A tryptophan on a strand, in a site it shares with aliphatic side chains, tyrosines and acidic residues, marks the binding surface of the target, a lipocalin family protein from an unclassified Mangrovimonas. The binder is a nanobody, numbered sequentially along its chain rather than by an antibody scheme. All structures and binding effects here are computed, and none has been measured.

Target sequence, possibly one domain of the protein: MIKQNYLFWFLMLFILFSCSSNVEQGSSQNQNRALWGVWGHVALSIEGGDPITLYCPLILSVGATDFQEMRYYNDACESLDRTIGTYVFENSLITFQETDGPSYTSTVISLTDNEMVTQNIDSYSDEVMEHTWEKLDDI

Starting nanobody: QVQLQESGGGLVQAGGSLRLSCAASGNIYSIIRMGWYRQAPGKEREFVAGIINDSTRYADSVKGRFTISRDNAKNTVYLQMNSLKPEDTAVYYCAARISHRDDYYWGQGTQVTVSS

In silico complex, binder last:
């Protein structure tokens, strides 16, 4: 995946600027910064259909190299369960690795300062799932 | 933890109807989607129907014959199966999706047998 046109182009640019061949570190951290923040999982679209609003959004906190997911337990949407791990973001693909747990991937379809859309294919239904995330105000 | 309990399976003649129920308990507020899946002997488990809020989706093989619905007060999802065919014979599983990833809780299953 690092062989994509964008990554090769970025590597050439950074190498020239830094006078060094160690451009991978700069590129990864720059791409990761766009993901940093606290995101609420607010909607789901199935097979390109109309978005379905989710009542209690899962909270995804993304740091420099780590993440935390919080799930709600009650009707006040208060978080009670927590999953933690690390992630890699390359070529629009986020690969999450839970601490002592499974790994999974999501494709970033769009990413702005306030909104992110990710996509996966449901392994049981083969449906294309698009997840809308809204960045929560500073917490 | 989410617990799912199916009921309503049984033996029915072709052309008949059955209604399956799936009661959810435990951490039900983490559930994004509820659905029904089935597995016939020697085959892989396949999607039948799913529901998020009021939005429903069906596998092509059951569209027009099966209806998924929910009762929020009872945290229960139903599968109304009409015009049953021998090909619908399977163990029917209730499932709850709890995240944007493929992370599911499953019931124990209920047998549906459609005789010709």
């Amino acid at each position: 995946m690092i062989k994509q046109n964008y990554l090769f182009w970025f590597l050439m640019l950074f190498i020239l600027f830094s006078c060094s061949s160690n451009v991978e570190q700069g590129s990864s951290q720059n791409q990761n910064r766009a993901l940093w923040g606290v995101w609420g999982h607010v909607a789901l679209s199935i097979e390109g259909g109309d978005p379905i609003t989710l009542y209690c959004p899962l909270i995804l906190s993304v740091g420099a190299t780590d993440f935390q997911e919080m799930r709600y337990y009650n009707d006040a949407c208060e978080s009670l369960d927590r999953t933690i791990g690390t992630y890699v973001f390359e070529n629009s693909l986020i690969t999450f690795q839970e601490t002592d747990g499974p790994s999974y991937t999501s494709t970033v379809i769009s990413l702005t300062d306030n909104e992110m859309v990710t996509q996966n294919i449901d392994s049981y239904s083969d449906e294309v799932m698009e997840h809308t995330w809204e960045k929560l105000d500073d917490i | 933890q989410v617990q799912l309990q199916e009921s309503g399976g049984g033996l029915v003649q072709a052309g008949g109807s059955l209604r399956l129920s799936c009661a959810a308990s435990g951490n039900i507020y983490s559930i994004i989607r509820m659905g029904w899946y089935r597995q016939a002997p020697g085959k892989e488990r396949e999607f039948v129907a799913g529901i998020i809020n009021d939005s429903t989706r069906y596998a092509d093989s059951v569209k027009g014959r099966f209806t998924i619905s929910r009762d929020n007060a009872k945290n229960t999802v139903y599968l109304q199966m009409n015009s049953l065919k021998p090909e619908d014979t399977a163990v029917y599983y209730c499932a709850a999706r709890i995240s944007h990833r493929d992370d599911y809780y499953w019931g124990q299953g209920t047998q549906v047998t459609v005789s010709s």

Each trial mutates the parent sequence, the best nanobody so far, and is compared with it.

Q: What does I52V, in CDR2, do to the starting nanobody?

A: It is predicted to be neutral. The binder's I52 packs against the target's L44 and I52, while the shorter valine reaches only the target's I52. The L44 contact appears dispensable, and the parent sequence stays.

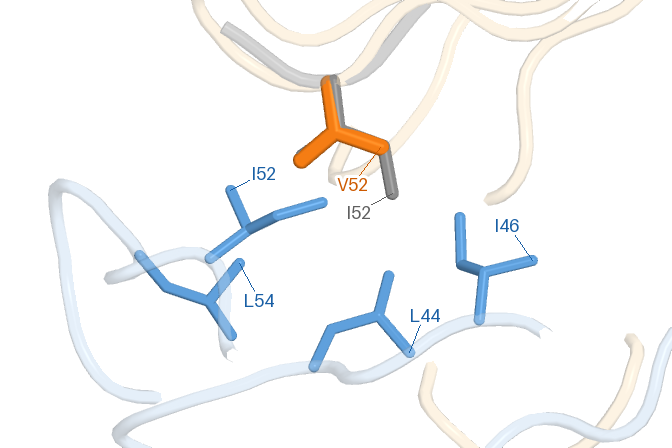
I52V near target L44, I46, I52 and L54, with the old side chain gray, the new one orange and target residues blue. Throughout, dashed lines are the polar contacts of just the one model drawn; some don't hold up in repeat predictions, and the text doesn't count them.

Q: How does H100I, in CDR3, fare?

A: The mutation is predicted to be tolerated, though it is not kept. Histidine packs against target L58, H131 and W133, with a hydrogen bond to target E69 and another from its backbone to H131. Isoleucine loses the bonds but retains the packing, while CDR1 and CDR2 contacts shift. Filling this largely nonpolar spot may matter more than bonding to it.

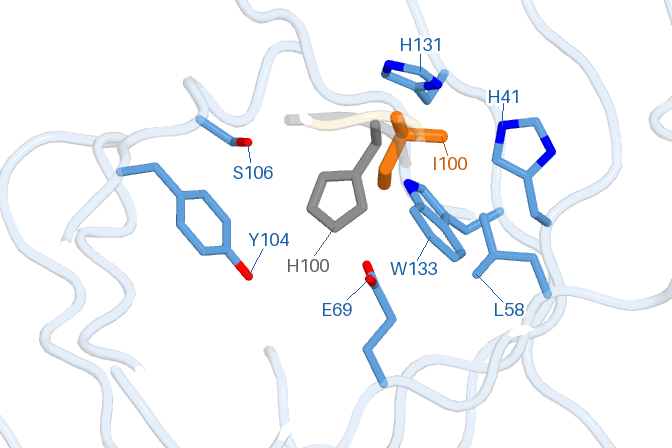
H100I among target residues including L58, E69, H131 and W133.

Q: What follows from Y29D+I52M+N53T, across CDR1 and CDR2?

A: Predicted affinity falls sharply, and no reliable complex emerges. The trial removes the Y29 ring from target Y73, N74 and D75, alters the packing on target L44 and I52, and replaces the asparagine bonded to the target's T53 backbone. An aspartate near target D75 could be repelled, but no mutation can be singled out.

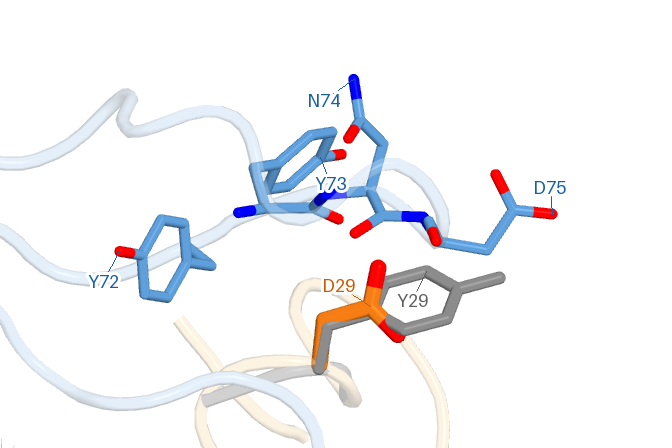
Y29D near target Y72, Y73, N74 and D75, with the variant laid onto the earlier design's pose.

Q: Does I98V, in CDR3, make a difference?

A: Predicted affinity hardly moves, so the parent sequence stands. Isoleucine only grazes target L58 and R71, and valine grazes just R71. There is probably little contact to lose by trimming it.

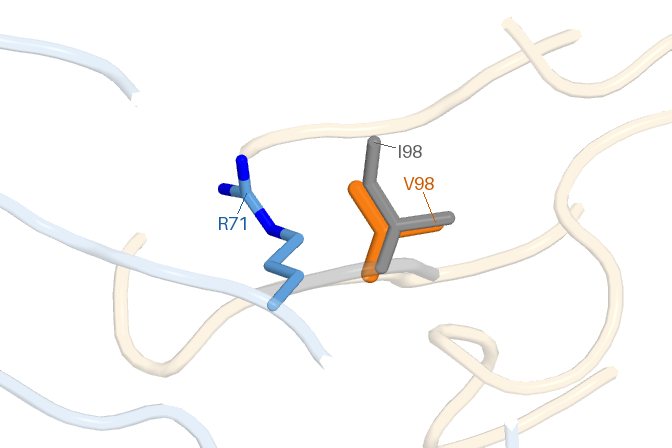
I98V beside target R71.

Q: What happens with Y104E in the binder's CDR3?

A: It is predicted to be strongly deleterious, leaving no dependable pose. The tyrosine hydrogen bonds to target D122 and packs against target Y124. Glutamate lacks the ring and would bring negative charge toward an aspartate, which plausibly explains the loss.

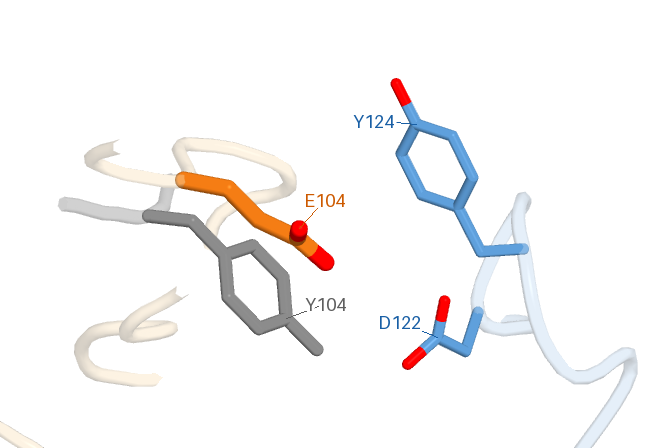
The binder's Y104E beside target D122 and Y124.

Q: How does N27G+S55G+Y104P, touching each CDR, compare?

A: It comes out far behind in the prediction, with no convincing placement. The glycines remove N27's packing on target Y73 and bond to target D81, along with S55's contact with target I52. Proline removes the tyrosine that meets target D122 and Y124. That loss could suffice, given Y104E, but the glycines may also loosen their loops.

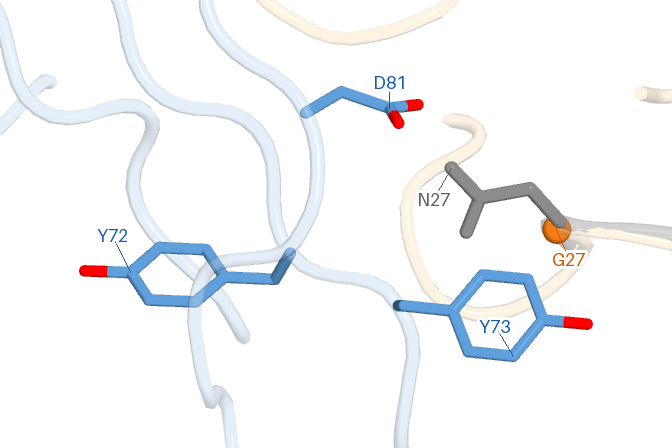
N27G near target Y72, Y73 and D81, with the variant laid onto the earlier design's pose.

Q: What is the effect of Y29F+R33Y+H100Y, in CDR1 and CDR3?

A: The variant is predicted to bind much worse and has no trustworthy pose. Y29F preserves the ring that lies against target Y73, but R33Y removes a salt bridge to target E127. H100Y puts a larger ring where histidine fits against target L58, H131 and W133. Lost charge pairing and crowding are both possible causes.

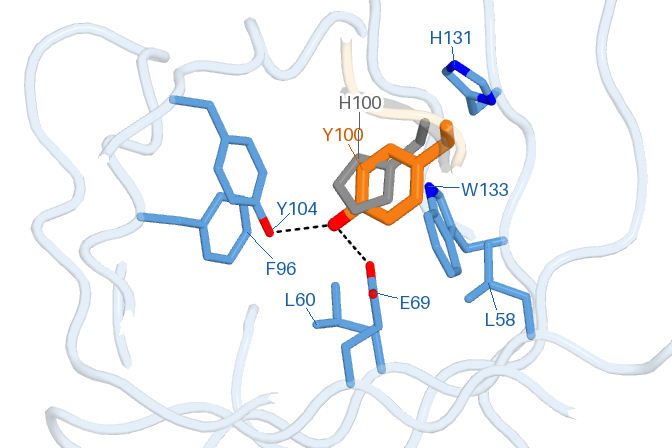
H100Y among target residues including L58, E69, H131 and W133.

Q: What does the CDR3 charge reversal R101E do?

A: Predicted affinity falls. Arginine forms salt bridges with target E69 and E98, despite lying close to target R71. Glutamate still packs on the target's Y104, but loses the bridges and sits near the like charge of E69. The acids seem to outweigh R71 in setting this position's preference.

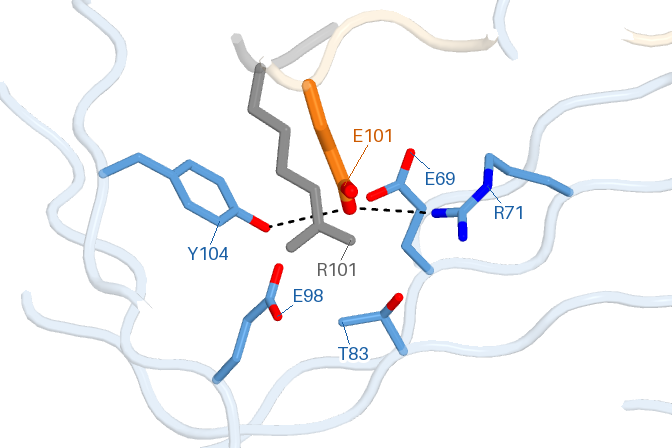
R101E near target E69, R71, T83, E98 and Y104.

Q: How is S55N, in CDR2, received?

A: The prediction is essentially unchanged, and serine is retained. Both side chains rest against target I52, and with asparagine the binder's I32 also meets target L54. Either small polar residue apparently serves.

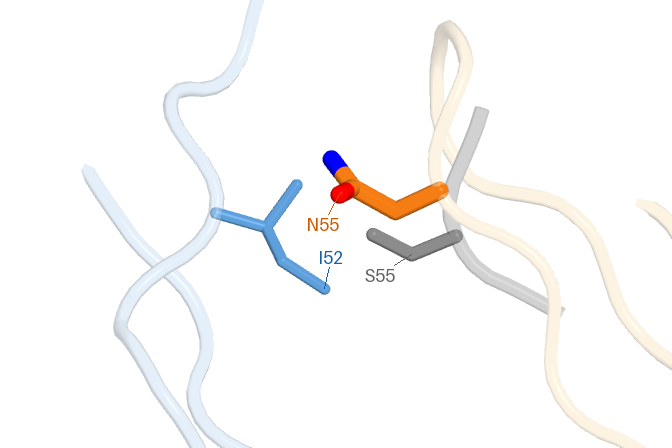
S55N beside target I52.

Q: What comes of R57I, in CDR2?

A: It is predicted to be severely damaging, and the binder finds no secure position. Arginine packs along target I46, E47 and E127 and forms a salt bridge with E127. Isoleucine is greasy enough for I46, but probably lacks the reach and charge that suit the glutamates.

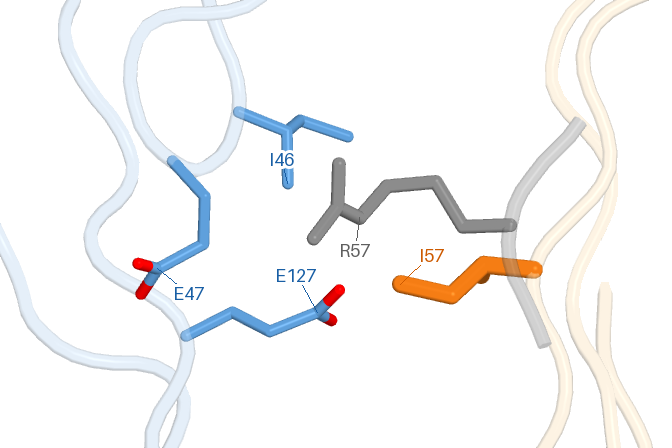
R57I near target I46, E47 and E127.

Q: How does N53F, in CDR2, turn out?

A: Predicted affinity drops steeply, with no credible pose. The asparagine hydrogen bonds to the target's T53 backbone. Phenylalanine cannot make that bond and is much bulkier, and this trial alone cannot separate those explanations.

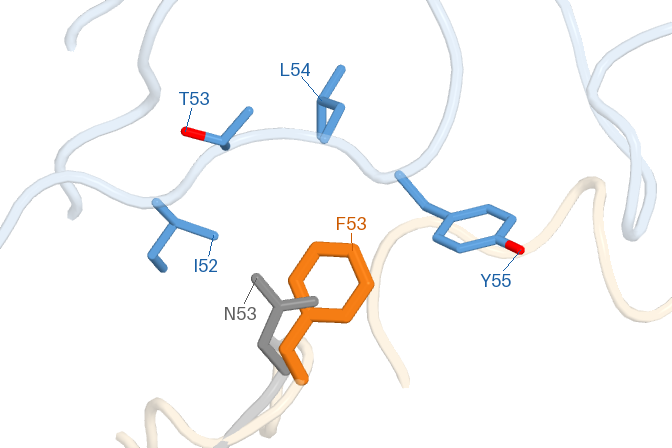
N53F beside target I52, T53, L54 and Y55.

Q: What does I28V+S99P+D103V, in CDR1 and CDR3, bring?

A: It comes out ahead in the prediction and becomes the parent sequence. Position 28 has no lasting target contact with either residue. S99 grazes target L58, whereas proline brushes target N120, M129 and H131. D103 only skims target R71, whereas valine packs against the target's P102 and Y104. The binder's I98 also settles against R71, although Y29 leaves target N74 and D75. Better nonpolar packing and a stiffer CDR3 may help, but the credit belongs to the set.

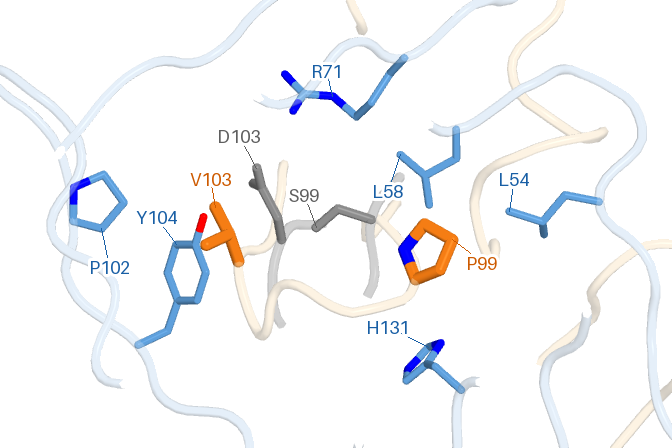
S99P and D103V near target L54, L58, R71, P102, Y104 and H131.

Q: What does I98Y do in this CDR3?

A: It is predicted to be beneficial and is carried forward. Both residues pack on target R71, and the binder's R101 now does too. An aromatic face can lie favorably against an arginine, which may explain why tyrosine helps where the earlier valine makes no difference.

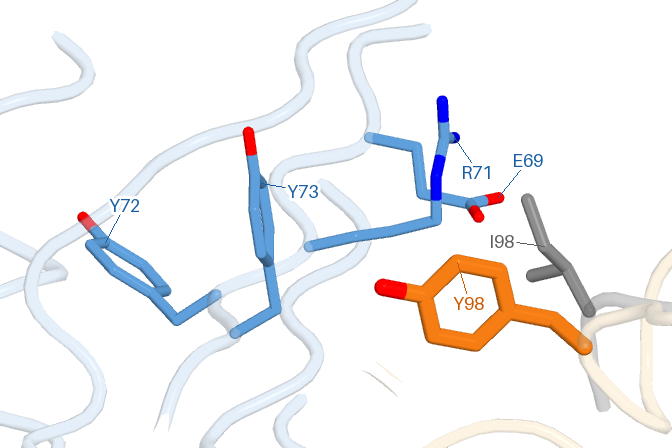
I98Y near target E69, R71, Y72 and Y73.

Q: How does Y98A+D102G+V103Y, all in CDR3, perform?

A: The prediction puts it far behind, without a reliable complex. Alanine removes the ring on target R71. Glycine removes D102's hydrogen bonds to the side chain and backbone of target S123, though it also relieves a like-charge approach to target D122. Tyrosine adds bulk where valine meets the target's P102 and Y104. Any of these could be responsible.

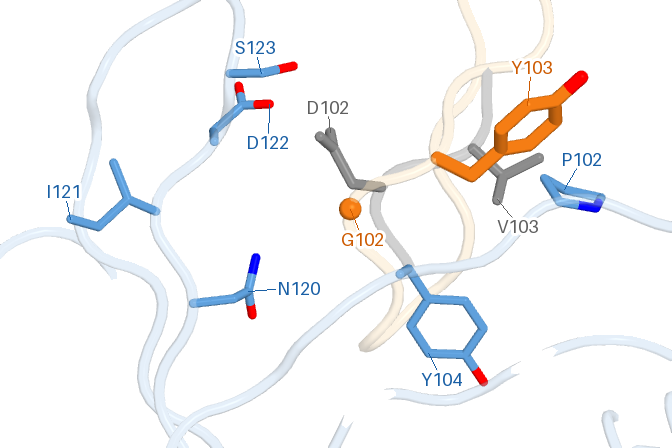
V103Y and D102G near target P102, Y104, N120, I121, D122 and S123.

Q: What happens with N53V, in CDR2?

A: The variant is predicted to bind better and becomes the parent sequence. Valine gives up the bond to the target's T53 backbone but keeps the packing on target I52 that asparagine makes in this background. The binder's I52 regains target L44, Y98 reaches target L58, and P99 packs on target H131. The bond is evidently dispensable here, so bulk is the likelier problem with N53F, while a compact nonpolar residue seems to fit.

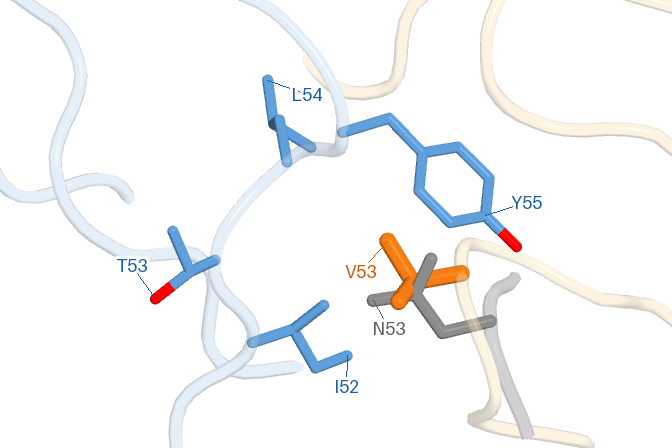
N53V beside target I52, T53, L54 and Y55.

Q: Does R97H, in CDR3, shift the balance?

A: It is predicted to be neutral and is not adopted. Arginine's salt bridge to target D122 gives way to a hydrogen bond and packing with the same residue. Y98 loses target L58 and R71, while CDR1 picks up both. A hydrogen bonding partner for D122 may be enough without a full charge.

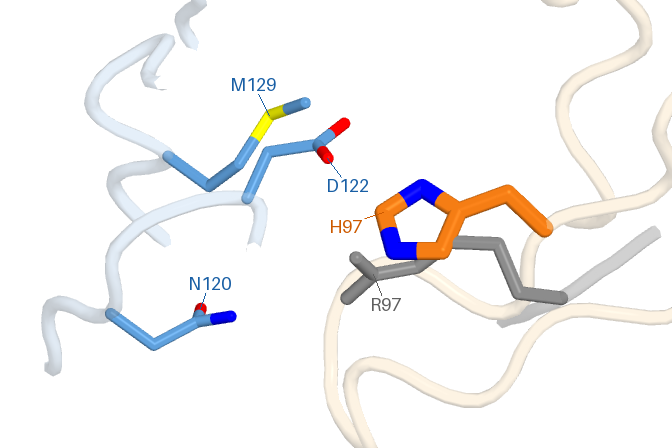
R97H near target N120, D122 and M129.

Q: What results from S30W+R57K+R97Y, spread over the CDRs?

A: It is predicted to be strongly deleterious and is set aside. Where serine has no steady contact, tryptophan packs against target Y55, C56, Y73, N74 and D75. Lysine keeps the salt bridge to target E127 but loses arginine's packing. Tyrosine trades the bridge to target D122 for packing on D122 and M129 and a bond to target N120. Contacts with target L44, L58 and S125 also disappear. The new rings may push the binder out of its fit, though their effects cannot be separated from the lysine's.

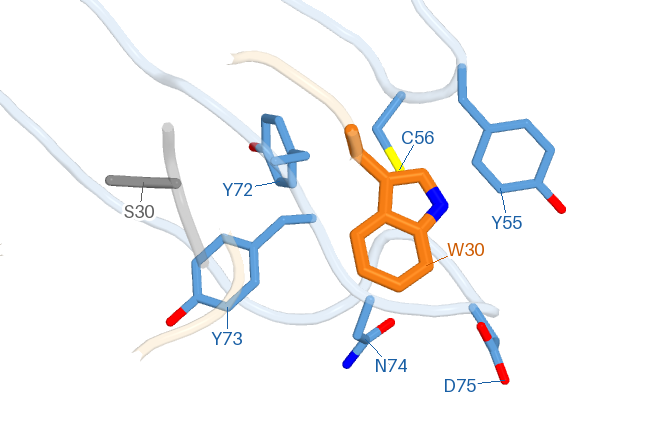
S30W near target Y55, C56, Y72, Y73, N74 and D75, with the old binder laid onto the new pose.

The best design overall carries I28V+N53V+I98Y+S99P+D103V. It is predicted to bind far better than the starting nanobody, with a confidently modelled interface.

Final nanobody: QVQLQESGGGLVQAGGSLRLSCAASGNVYSIIRMGWYRQAPGKEREFVAGIIVDSTRYADSVKGRFTISRDNAKNTVYLQMNSLKPEDTAVYYCAARYPHRDVYYWGQGTQVTVSS

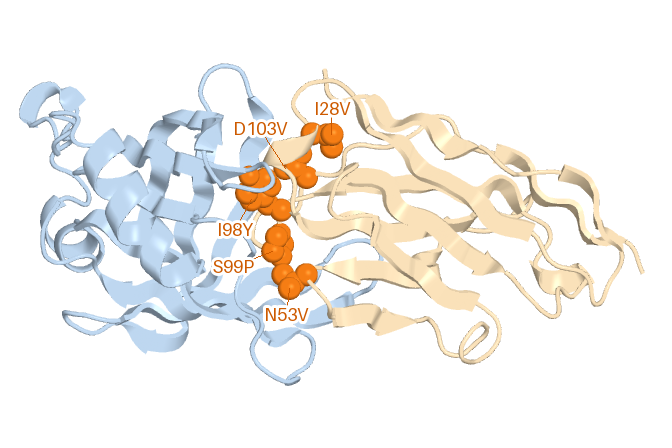
The whole final complex, with the target pale blue, the binder pale orange and side chains that differ from the start as orange spheres.

The predictions favor a binder that complements this target's acids: R57 against target E127, R101 toward target E98 and E69, and arginine or histidine at 97 for target D122. The binder's Y104 serves both D122 and target Y124, against which framework Y37, R45 and W106 also pack. R33 and D102 bond to target E127 and S123 respectively, though neither is tested alone.

Around these anchors, the predictions favor fitted packing: tyrosine at 98 against target R71 and L58, a compact valine at 53 against target I52, and histidine or isoleucine at 100 against target H131 and W133. P99 and V103 are supported as a set with V28. Positions 52 and 55 accept the conservative changes tried. The changes to avoid, by these predictions, are glutamate at binder positions 101 or 104, a short nonpolar residue at 57, and a large ring at 53.